Mutations in an antibody Fv directed at archaeal ribosomal protein uL23

The binder, an antibody Fv, covers a surface of the archaeal large ribosomal subunit protein uL23 where helices, strands and loops meet, mixing hydrophobic side chains with charged ones. Every structure and binding effect described here is predicted by computation, not measured.

Target sequence: MEKKARPASVWGAKKSAGRAAGRAETSSSFDPYAVLKAPLSTEKSIRQIEFENKLVFAVDRSATKRDVKRAVEQLFKVKVAAVNIQNAFQGTKRAYVRLASGSLASDVSADLGLI

Starting Fv: VH: EVQLVESGGGLIQPGGSLRLSCVVSGFTISGNRMSWIRQAPGKGLEWVSVIYKSGTTMYADSVKGRFTISRDSSQNTLYLQMNSLRAEDTAVYYCARVKNYFDAWGQGTLVTVSS VL: DIQMTQSPSPLSASVGDRVTITCQASQDIRSKLNWYQQKPGKAPKLLIHDASKLHAGVPSRFSGSGSGTDFTFTISSLQPEDIATYYCQQYYGFRWTFGGGTKVEIK

Folding the sequences together gives this model.
């Protein structure tokens, strides 16, 4: 009679697999469009571009600050100084992304047609 | 007078490559965002790719990794290099100038991918 | 990506009729929606941008309205030259998408 004797170790591996596989995955599996959903443009965000060197994005609700930094740097070839996340109650997030002094938010915004 | 003229379409077997060209006049290509849009026979419009003023590029998921948008400012020409072509890439390919909409279009060039 | 759903498709109407086409986005896109007209064998032509703004040179019988997820395109009095397929297109996301199109025919 064939029993489930062969995969006793599979049980233990399921509990730890998520942590071991997470951040160590190859960069080829990273999709910036899975993180960044849309650029946001408001009167306030336009002032933030000019005076604070910041961009505002709608981002995936599972996105972390690290994910957002990586996505922005990869798509726009800029350096990010800081990311702040604001959770919206309808299940979306906003990310406020300040660029490092060598990168201009105004240049990225002009490319995107925001200004 | 703004004019965009696509060329380079034709019949190709699956797995093959083609390069499309779009020669523009009436504006400078480097001063504008430019895009490729395609339309399969009897089907709707599908955005393919964009190149921004800075040279930053973006692609639809369906073509990412296989297609490359580029430009030559001295020739005032936009390109689409299409590799690893599939039957579903069969379409008329349009080039377009981009504002927050596609304000000027070429007449298109037909690419047929068939065994 | 943001899905755009157009209805009806196709649509038959008589000359002089008021024609209404709707477009629904899978998420809030504000007013970042454009409408194009495409005649057989021709490239698309912009009619309406930013949901309701008439593009230069476009006849005033064309109009658009809506915001958020629900958008409407209207031809107030259908003319024979308006036989075409009409597409909505969002530019809210990084990857722009079109609706499936609405073919308008004369009865």
């Amino acid at each position: 009679m064939e029993k489930k004797a062969r995969p006793a170790s599979v049980w233990g591996a399921k509990k730890s697999a998520g942590r071991a596989a997470g951040r160590a995955e190859t960069s080829s599996s990273f999709d910036p469009y899975a993180v960044l959903k849309a650029p946001l443009s408001t009167e306030k965000s336009i002032r933030q571009i000019e005076f604070e060197n910041k961009l505002v994005f709608a981002v995936d609700r599972s996105a972390t600050k690290r994910d957002v930094k990586r996505a922005v740097e990869q798509l726009f070839k800029v350096k990010v100084a800081a990311v702040n996340i604001q959770n919206a109650f309808q299940g979306t997030k906003r990310a406020y992304v300040r660029l490092a002094s060598g990168s201009l938010a105004s240049d990225v915004s002009a490319d995107l047609g925001l200004i | 007078e703004v004019q965009l003229v696509e060329s380079g379409g034709g019949l190709i077997q699956p797995g093959g490559s083609l390069r499309l060209s779009c020669v523009v006049s009436g504006f400078t290509i480097s001063g504008n965002r430019m895009s490729w849009i395609r339309q399969a026979p009897g089907k709707g419009l599908e955005w393919v790719s964009v190149i921004y003023k800075s040279g930053t590029t973006m692609y639809a998921d369906s073509v990412k990794g296989r297609f490359t948008i580029s430009r030559d400012s001295s020739q005032n020409t936009l390109y689409l290099q299409m590799n690893s072509l599939r039957a579903e890439d069969t379409a008329v390919y349009y080039c377009a100038r981009v504002k927050n909409y596609f304000d000027a279009w070429g007449q298109g060039t037909l690419v047929t991918v068939s065994s | 990506d943001i899905q755009m759903t157009q209805s009806p498709s196709p649509l038959s109407a008589s000359v002089g009729d008021r024609v209404t086409i709707t477009c629904q986005a899978s998420q809030d896109i504000r007013s970042k929606l454009n409408w194009y007209q495409q005649k057989p064998g021709k490239a698309p032509k912009l009619l309406i941008h930013d949901a309701s703004k008439l593009h230069a040179g476009v006849p005033s019988r064309f109009s658009g309205s809506g915001s958020g997820t629900d958008f409407t395109f209207t031809i107030s009095s259908l003319q024979p030259e308006d036989i075409a397929t009409y597409y909505c297109q969002q530019y809210y996301g990084f990857r722009w998408t079109f609706g499936g199109g609405t073919k308008v025919e004369i009865k």

Numbering is sequential along each chain. Binder residues are marked VH or VL, and unmarked residues belong to the target. At the outset, CDR-H2 lies against helical Asp111, Leu112, Tyr33 and Phe76, while CDR-L3 reaches the Lys37 to Pro39 strand. Each design mutates the incumbent, the best sequence so far, and is compared with it.

Design 1 combines VH Tyr52Leu with VL Tyr92Leu, Gly93Arg and Phe94Tyr, and ranks far lower than the starting Fv. No reliable pose emerges. In the incumbent, VH Tyr52 rests on Asp111 and Leu112, VL Tyr92 on Ala38 and Leu40, and VL Gly93 grazes the strand. VL Phe94 sits among Tyr33, Pro39, Phe57, Phe76 and Leu112, greasy surroundings that may not suit a hydroxyl, although no mutation is isolated.

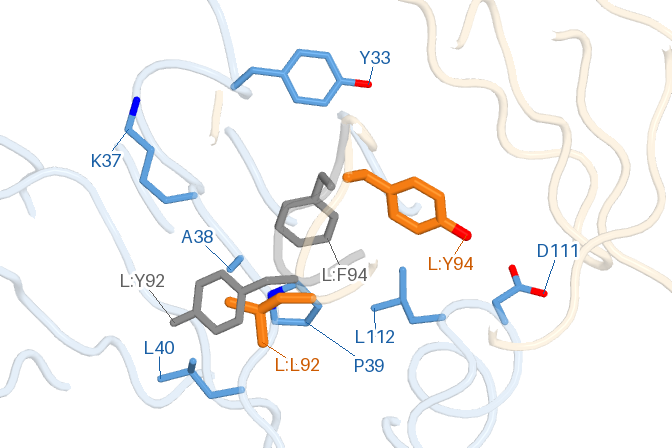
VL Phe94Tyr and Tyr92Leu are overlaid on the earlier pose near Tyr33, Ala38 and Leu40, with old side chains gray, new ones orange and target residues blue. Only one of the repeated predictions is pictured each time, with dashes for its possible hydrogen bonds; a bond that most other predictions lack is treated as absent in the text.

Design 2, VH Thr56Val with VL Phe94Leu, is predicted to be severely damaging. VH Thr56 only brushes Leu75 and Asp111, whereas VL Phe94 makes broad hydrophobic contact. Losing that ring could matter here, but the model yields no dependable complex in which to check.

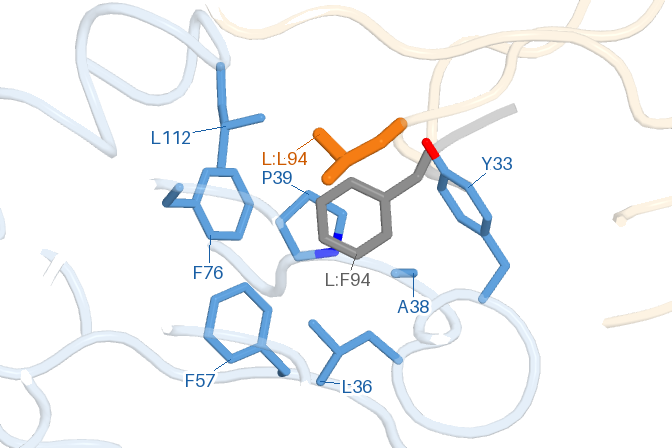
VL Phe94Leu is overlaid on the earlier pose among Tyr33, Pro39, Phe76 and Leu112.

Design 3 introduces VH Tyr52Leu, Lys53Leu, Thr56Val and Met58Leu, and ranks higher, becoming the incumbent. In CDR-H2, VH Val56 now packs against Phe76, and VH Leu58 keeps Tyr33 while exchanging Phe76 for Leu75. VH Leu52 retains Asp111 but releases Leu112, and VH Leu53 preserves the backbone hydrogen bond to Asp111. A salt bridge from VL Arg95 to Asp31 is lost. Aliphatic side chains plausibly suit this hydrophobic patch, but the credit belongs to the set.

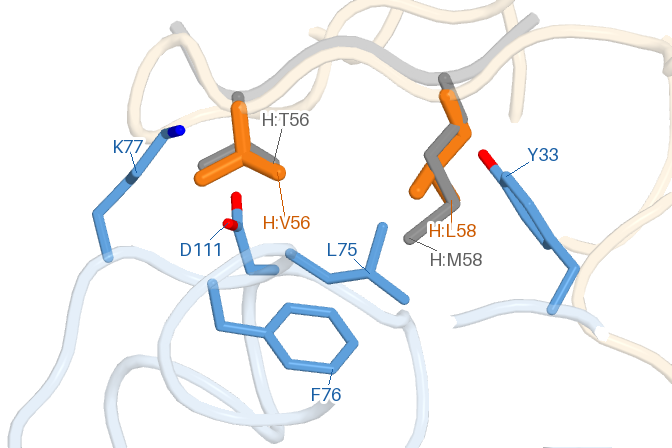
VH Met58Leu and Thr56Val are shown with Tyr33, Leu75 and Phe76.

Design 4 pairs VH Leu58Val with VL Arg95Phe and is predicted to be strongly deleterious, with no trustworthy pose. Both original residues lie against Tyr33. Valine may be too short to span Tyr33 and Leu75, and phenylalanine places a rigid, uncharged ring near Asp31. Either could be responsible.

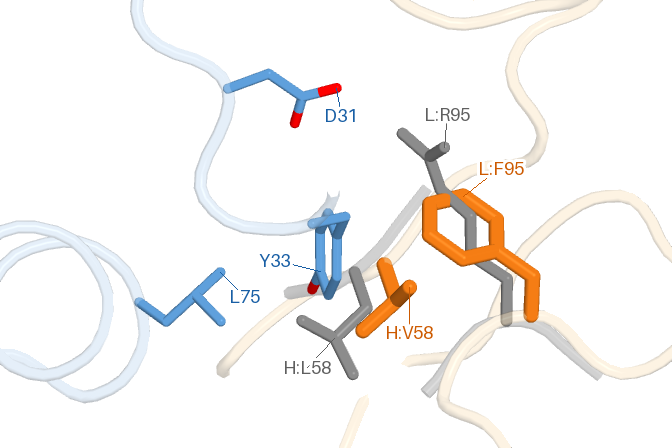
VL Arg95Phe and VH Leu58Val are shown with Asp31, Tyr33 and Leu75.

Design 5 carries VH Leu52Thr and Tyr59Ala with VL Lys32Asp and Arg95Asp, and it ranks far lower. The pose shifts. VH Thr52 adds a hydrogen bond to Asp111, but the backbone bond from VH 59 to Tyr33 disappears, as do the packing of VL 95 on Tyr33 and of VH Val56 on Phe76. VL 32 loses its faint touch on Ser41. An aspartate at VL 95 may also be repelled by Asp31.

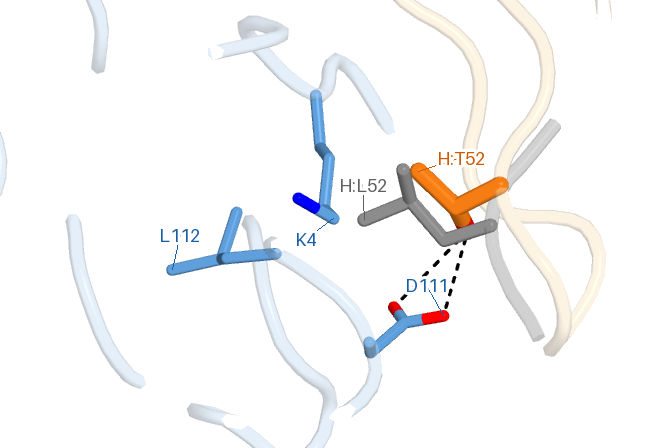
VH Leu52Thr is shown with Asp111 and Leu112.

In design 6, VH Val56Met and Tyr59Val together are predicted to be deleterious. VH Met56 still meets Phe76, but VH Val59 merely skims Tyr33, without the backbone hydrogen bond. That missing bond is the likelier cause, perhaps because a β-branched residue alters the local main chain.

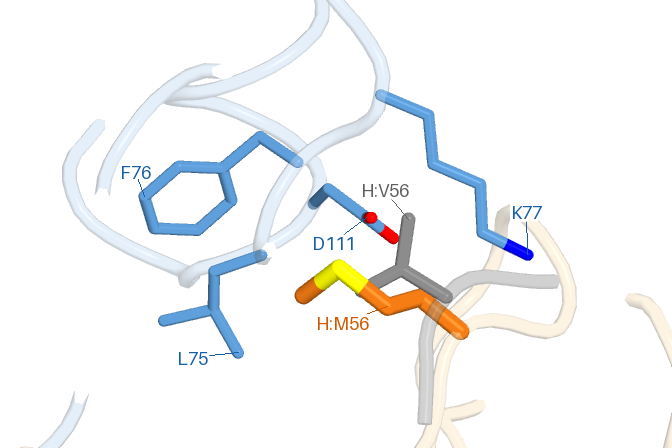
VH Val56Met is shown with Leu75 and Phe76.

Design 7 makes the single mutation VL Arg95Asn, and the predicted effect is severely damaging. The complex cannot be placed with confidence. Arginine lays its long side chain against Tyr33, with its positive charge in the neighborhood of Asp31, and short, neutral asparagine probably offers neither benefit.

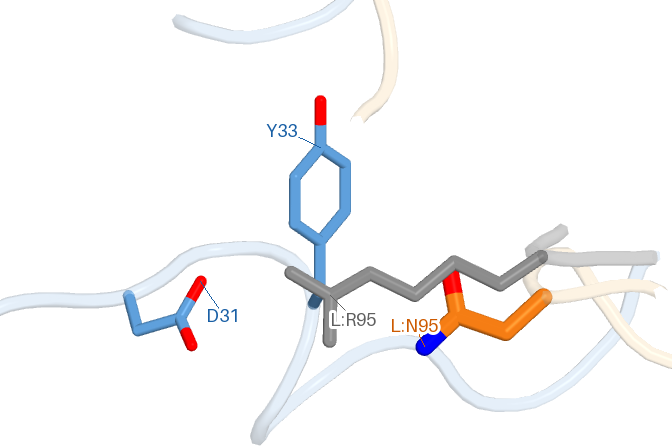
VL Arg95Asn is shown with Asp31 and Tyr33.

Design 8, VL Phe94Thr alone, ranks far lower. Phenylalanine occupies the hydrophobic pocket and forms a main-chain hydrogen bond with Lys37. With threonine the pose changes, and the residue instead touches and hydrogen bonds to Glu50. A small polar side chain appears unable to hold CDR-L3 at its original site.

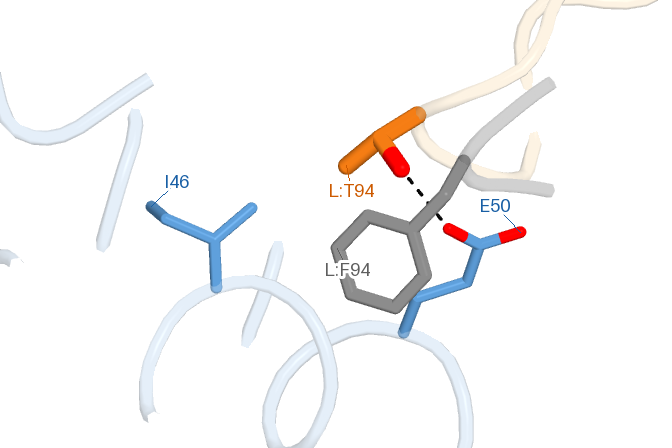
VL Phe94Thr is shown near Ile46 and Glu50, with the old binder overlaid on the new pose.

The mutation in design 9, VH Tyr59Trp, is predicted to be neutral. Tryptophan keeps the backbone hydrogen bond to Tyr33 and adds packing against that residue. The extra contact brings no evident gain, which suggests that the main chain matters more here, and the incumbent keeps VH Tyr59.

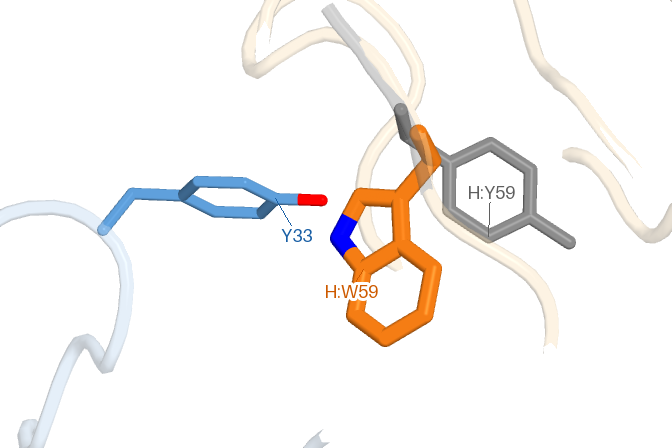
VH Tyr59Trp is shown with Tyr33.

Design 10 joins VH Val98Thr in CDR-H3 to VL His55Tyr in CDR-L2, a pair predicted to be advantageous. Neither position touches the target consistently, before or after, so the contacts do not explain the gain. Both mutations are carried forward.

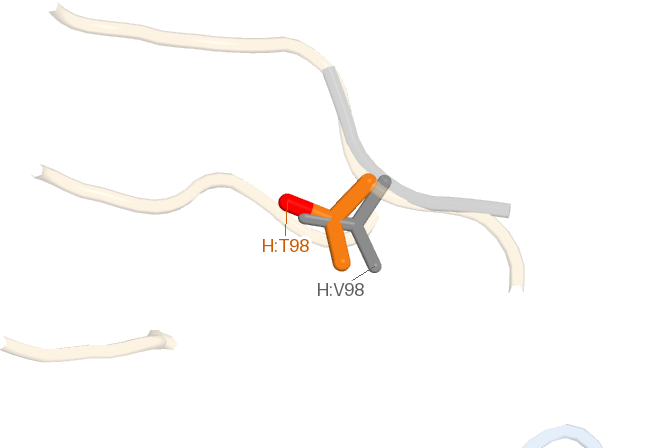
VH Val98Thr is shown, with no target residue near enough to draw.

With VH Leu52Phe and VL Arg95Pro, design 11 ranks far lower and has no credible pose. VH Leu52 lies on Asp111, where the starting Fv accommodated an aromatic ring. Proline is therefore the stronger suspect, since it removes the arginine that covers Tyr33 and constrains the CDR-L3 backbone.

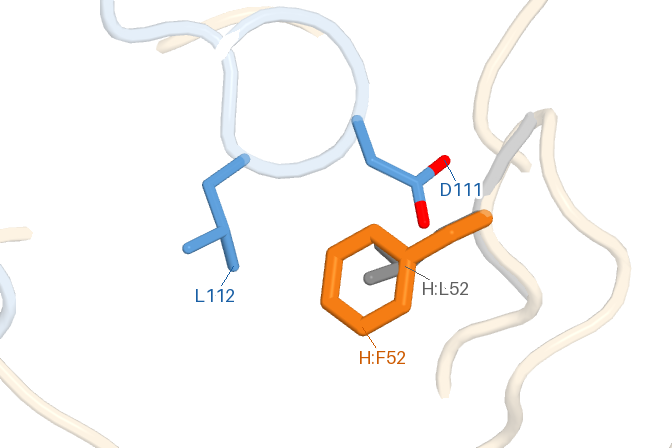
VH Leu52Phe is overlaid on the earlier pose beside Asp111 and Leu112.

For design 12, VH Asn100Thr plus VL Tyr92Val, the prediction is strongly deleterious. VH Asn100 lightly contacts Leu112 and Gly113, and VL Tyr92 covers Ala38 and Leu40. Valine may lack the reach of that ring, though the pose is too uncertain to separate the two effects.

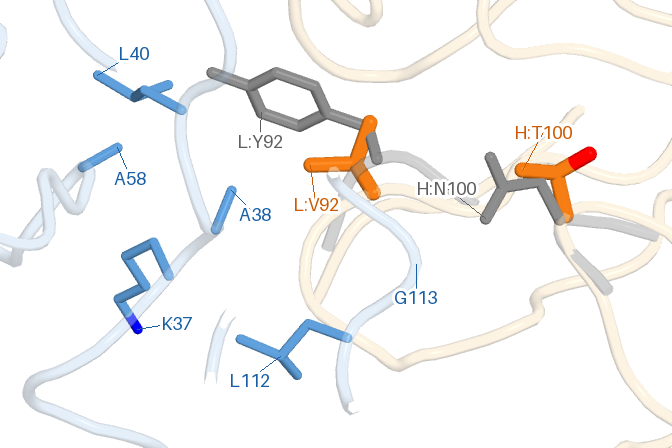
VL Tyr92Val and VH Asn100Thr are overlaid on the earlier pose near Ala38, Leu40, Leu112 and Gly113.

Design 13 contains VH Leu58Ile and VL Tyr92His, and ranks lower. VH Ile58 keeps Tyr33 but loses Leu75, while VL His92 keeps Ala38 but loses Leu40. The backbone bond from VH Tyr59 to Tyr33 also goes. These losses apparently outweigh added packing of VL Phe94 on Tyr33 and relief of the like-charge approach between VH Asp61 and Asp31.

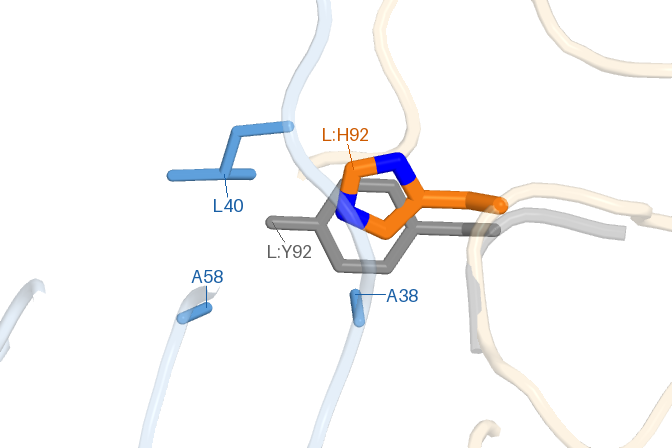
VL Tyr92His is shown with Ala38 and Leu40.

Design 14 applies VL Phe94Leu by itself, and the mutation is predicted to be beneficial. Leucine keeps the main-chain bond to Lys37 and packs on Tyr33, giving up the ring's wider contacts, including Pro39, Phe57, Phe76 and Leu112. Contacts alone do not account for the improvement. This design becomes the incumbent and contains both mutations of design 2, so their effect seems to depend on the other changes since adopted, perhaps those in CDR-H2.

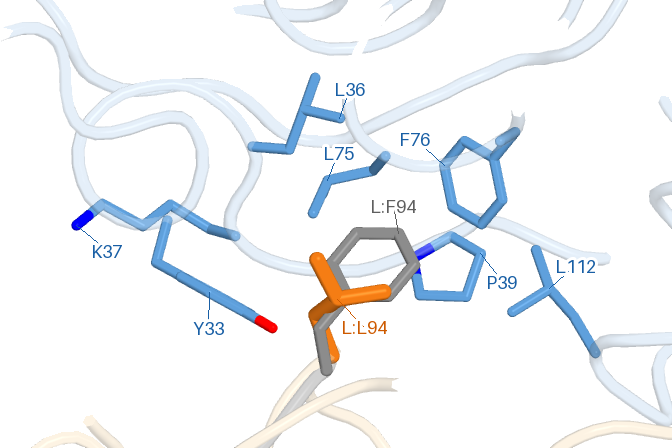
VL Phe94Leu is shown with Tyr33, Lys37, Pro39, Phe76 and Leu112.

Design 15 brings together VH Tyr59Phe and VL Tyr92Val, Leu94Phe and Arg95Lys, and is predicted to be severely damaging. No reliable complex forms in the model. The original residues engage Tyr33, Lys37, Ala38 and Leu40. Phenylalanine at VL 94 supported a pose earlier, so suspicion falls more on VL Val92, shared with design 12, and on VL Lys95, which keeps the charge but lacks arginine's flat guanidinium group.

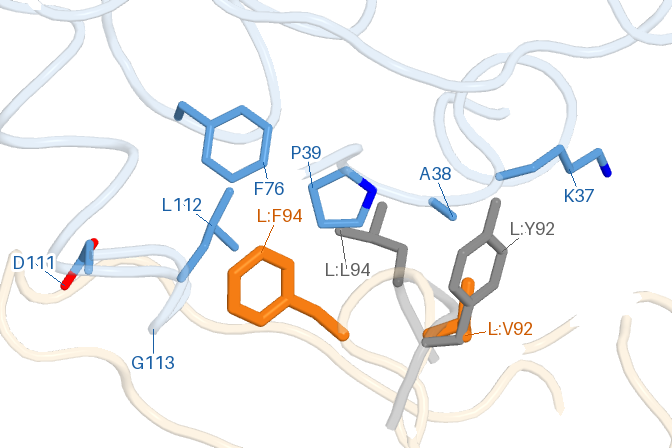
VL Leu94Phe and Tyr92Val are overlaid on the earlier pose near Lys37, Ala38, Pro39 and Phe76.

In design 16, VH Leu52Ile accompanies VH Leu53Pro, and the result ranks far lower. VH Ile52 still packs on Asp111, but the backbone bonds from VH 53 and VH Ser54 to Asp111 vanish, as does the packing of framework VH Lys64 on Tyr33. Proline has no amide hydrogen to donate and may reshape the loop, making it the probable cause.

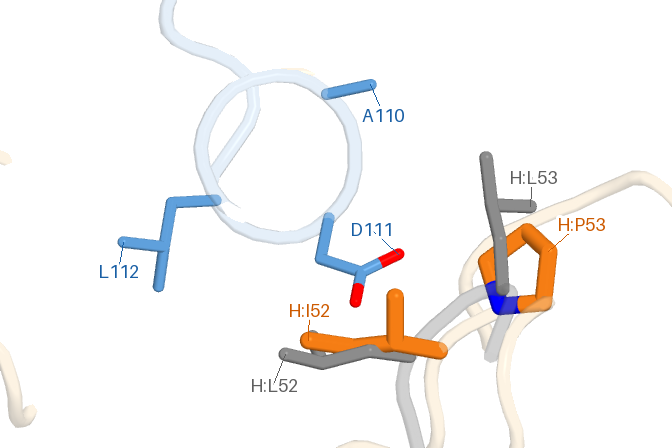
VH Leu52Ile and Leu53Pro are shown with Ala110, Asp111 and Leu112.

Design 17, VH Tyr59Leu, is predicted to be tolerated, ranking about level with the incumbent, which is retained. The backbone bond to Tyr33 survives, and VL Leu94 moves its packing from Tyr33 to Pro39. An aromatic ring thus seems unnecessary at VH 59.

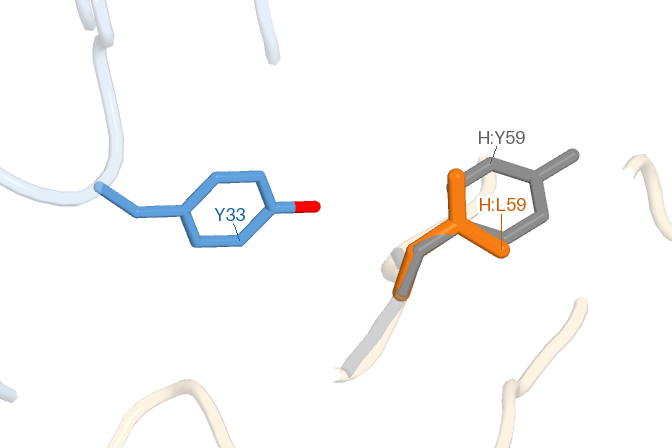
VH Tyr59Leu is shown with Tyr33.

The best sequence overall is design 14, which ranks far higher than the starting Fv and has a confidently predicted interface. It carries VH Tyr52Leu, Lys53Leu, Thr56Val, Met58Leu and Val98Thr, with VL His55Tyr and Phe94Leu.

Final Fv: VH: EVQLVESGGGLIQPGGSLRLSCVVSGFTISGNRMSWIRQAPGKGLEWVSVILLSGVTLYADSVKGRFTISRDSSQNTLYLQMNSLRAEDTAVYYCARTKNYFDAWGQGTLVTVSS VL: DIQMTQSPSPLSASVGDRVTITCQASQDIRSKLNWYQQKPGKAPKLLIHDASKLYAGVPSRFSGSGSGTDFTFTISSLQPEDIATYYCQQYYGLRWTFGGGTKVEIK

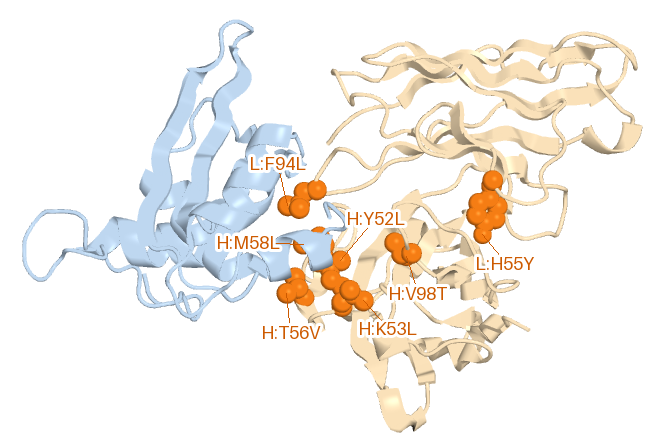
The whole final complex is shown with the target pale blue, the binder pale orange and the side chains that differ from the start as orange spheres.

The predictions favor a binder that surrounds Tyr33 and covers its hydrophobic neighbors. Valine at VH 56 and leucine at VH 58 meet Phe76, Leu75 and Tyr33, although their benefit is seen only as part of a group. VL 94 is best served by a sizeable nonpolar residue whose backbone bonds to Lys37, with leucine preferred in the later background and phenylalanine also workable. Tyrosine at VL 92 covers Ala38 and Leu40, and arginine at VL 95 lies on Tyr33. Every design replacing either ranks lower, though only VL Arg95Asn is tested alone.

The favored polar contacts largely involve main chain. VH Leu53 and Ser54 bond to Asp111 beside the packing of VH Leu52, while VH Arg33 and Asn100 bond to the backbones of Leu112 and Gly113. VH 59 accepts tyrosine, tryptophan or leucine, each preserving the bond to Tyr33, and VH Lys64 forms a salt bridge with Asp31. The predictions argue against a small polar residue at VL 94 or VL 95 and, less directly, against proline at VH 53, β-branched residues at VH 58 or VH 59, and smaller side chains at VL 92.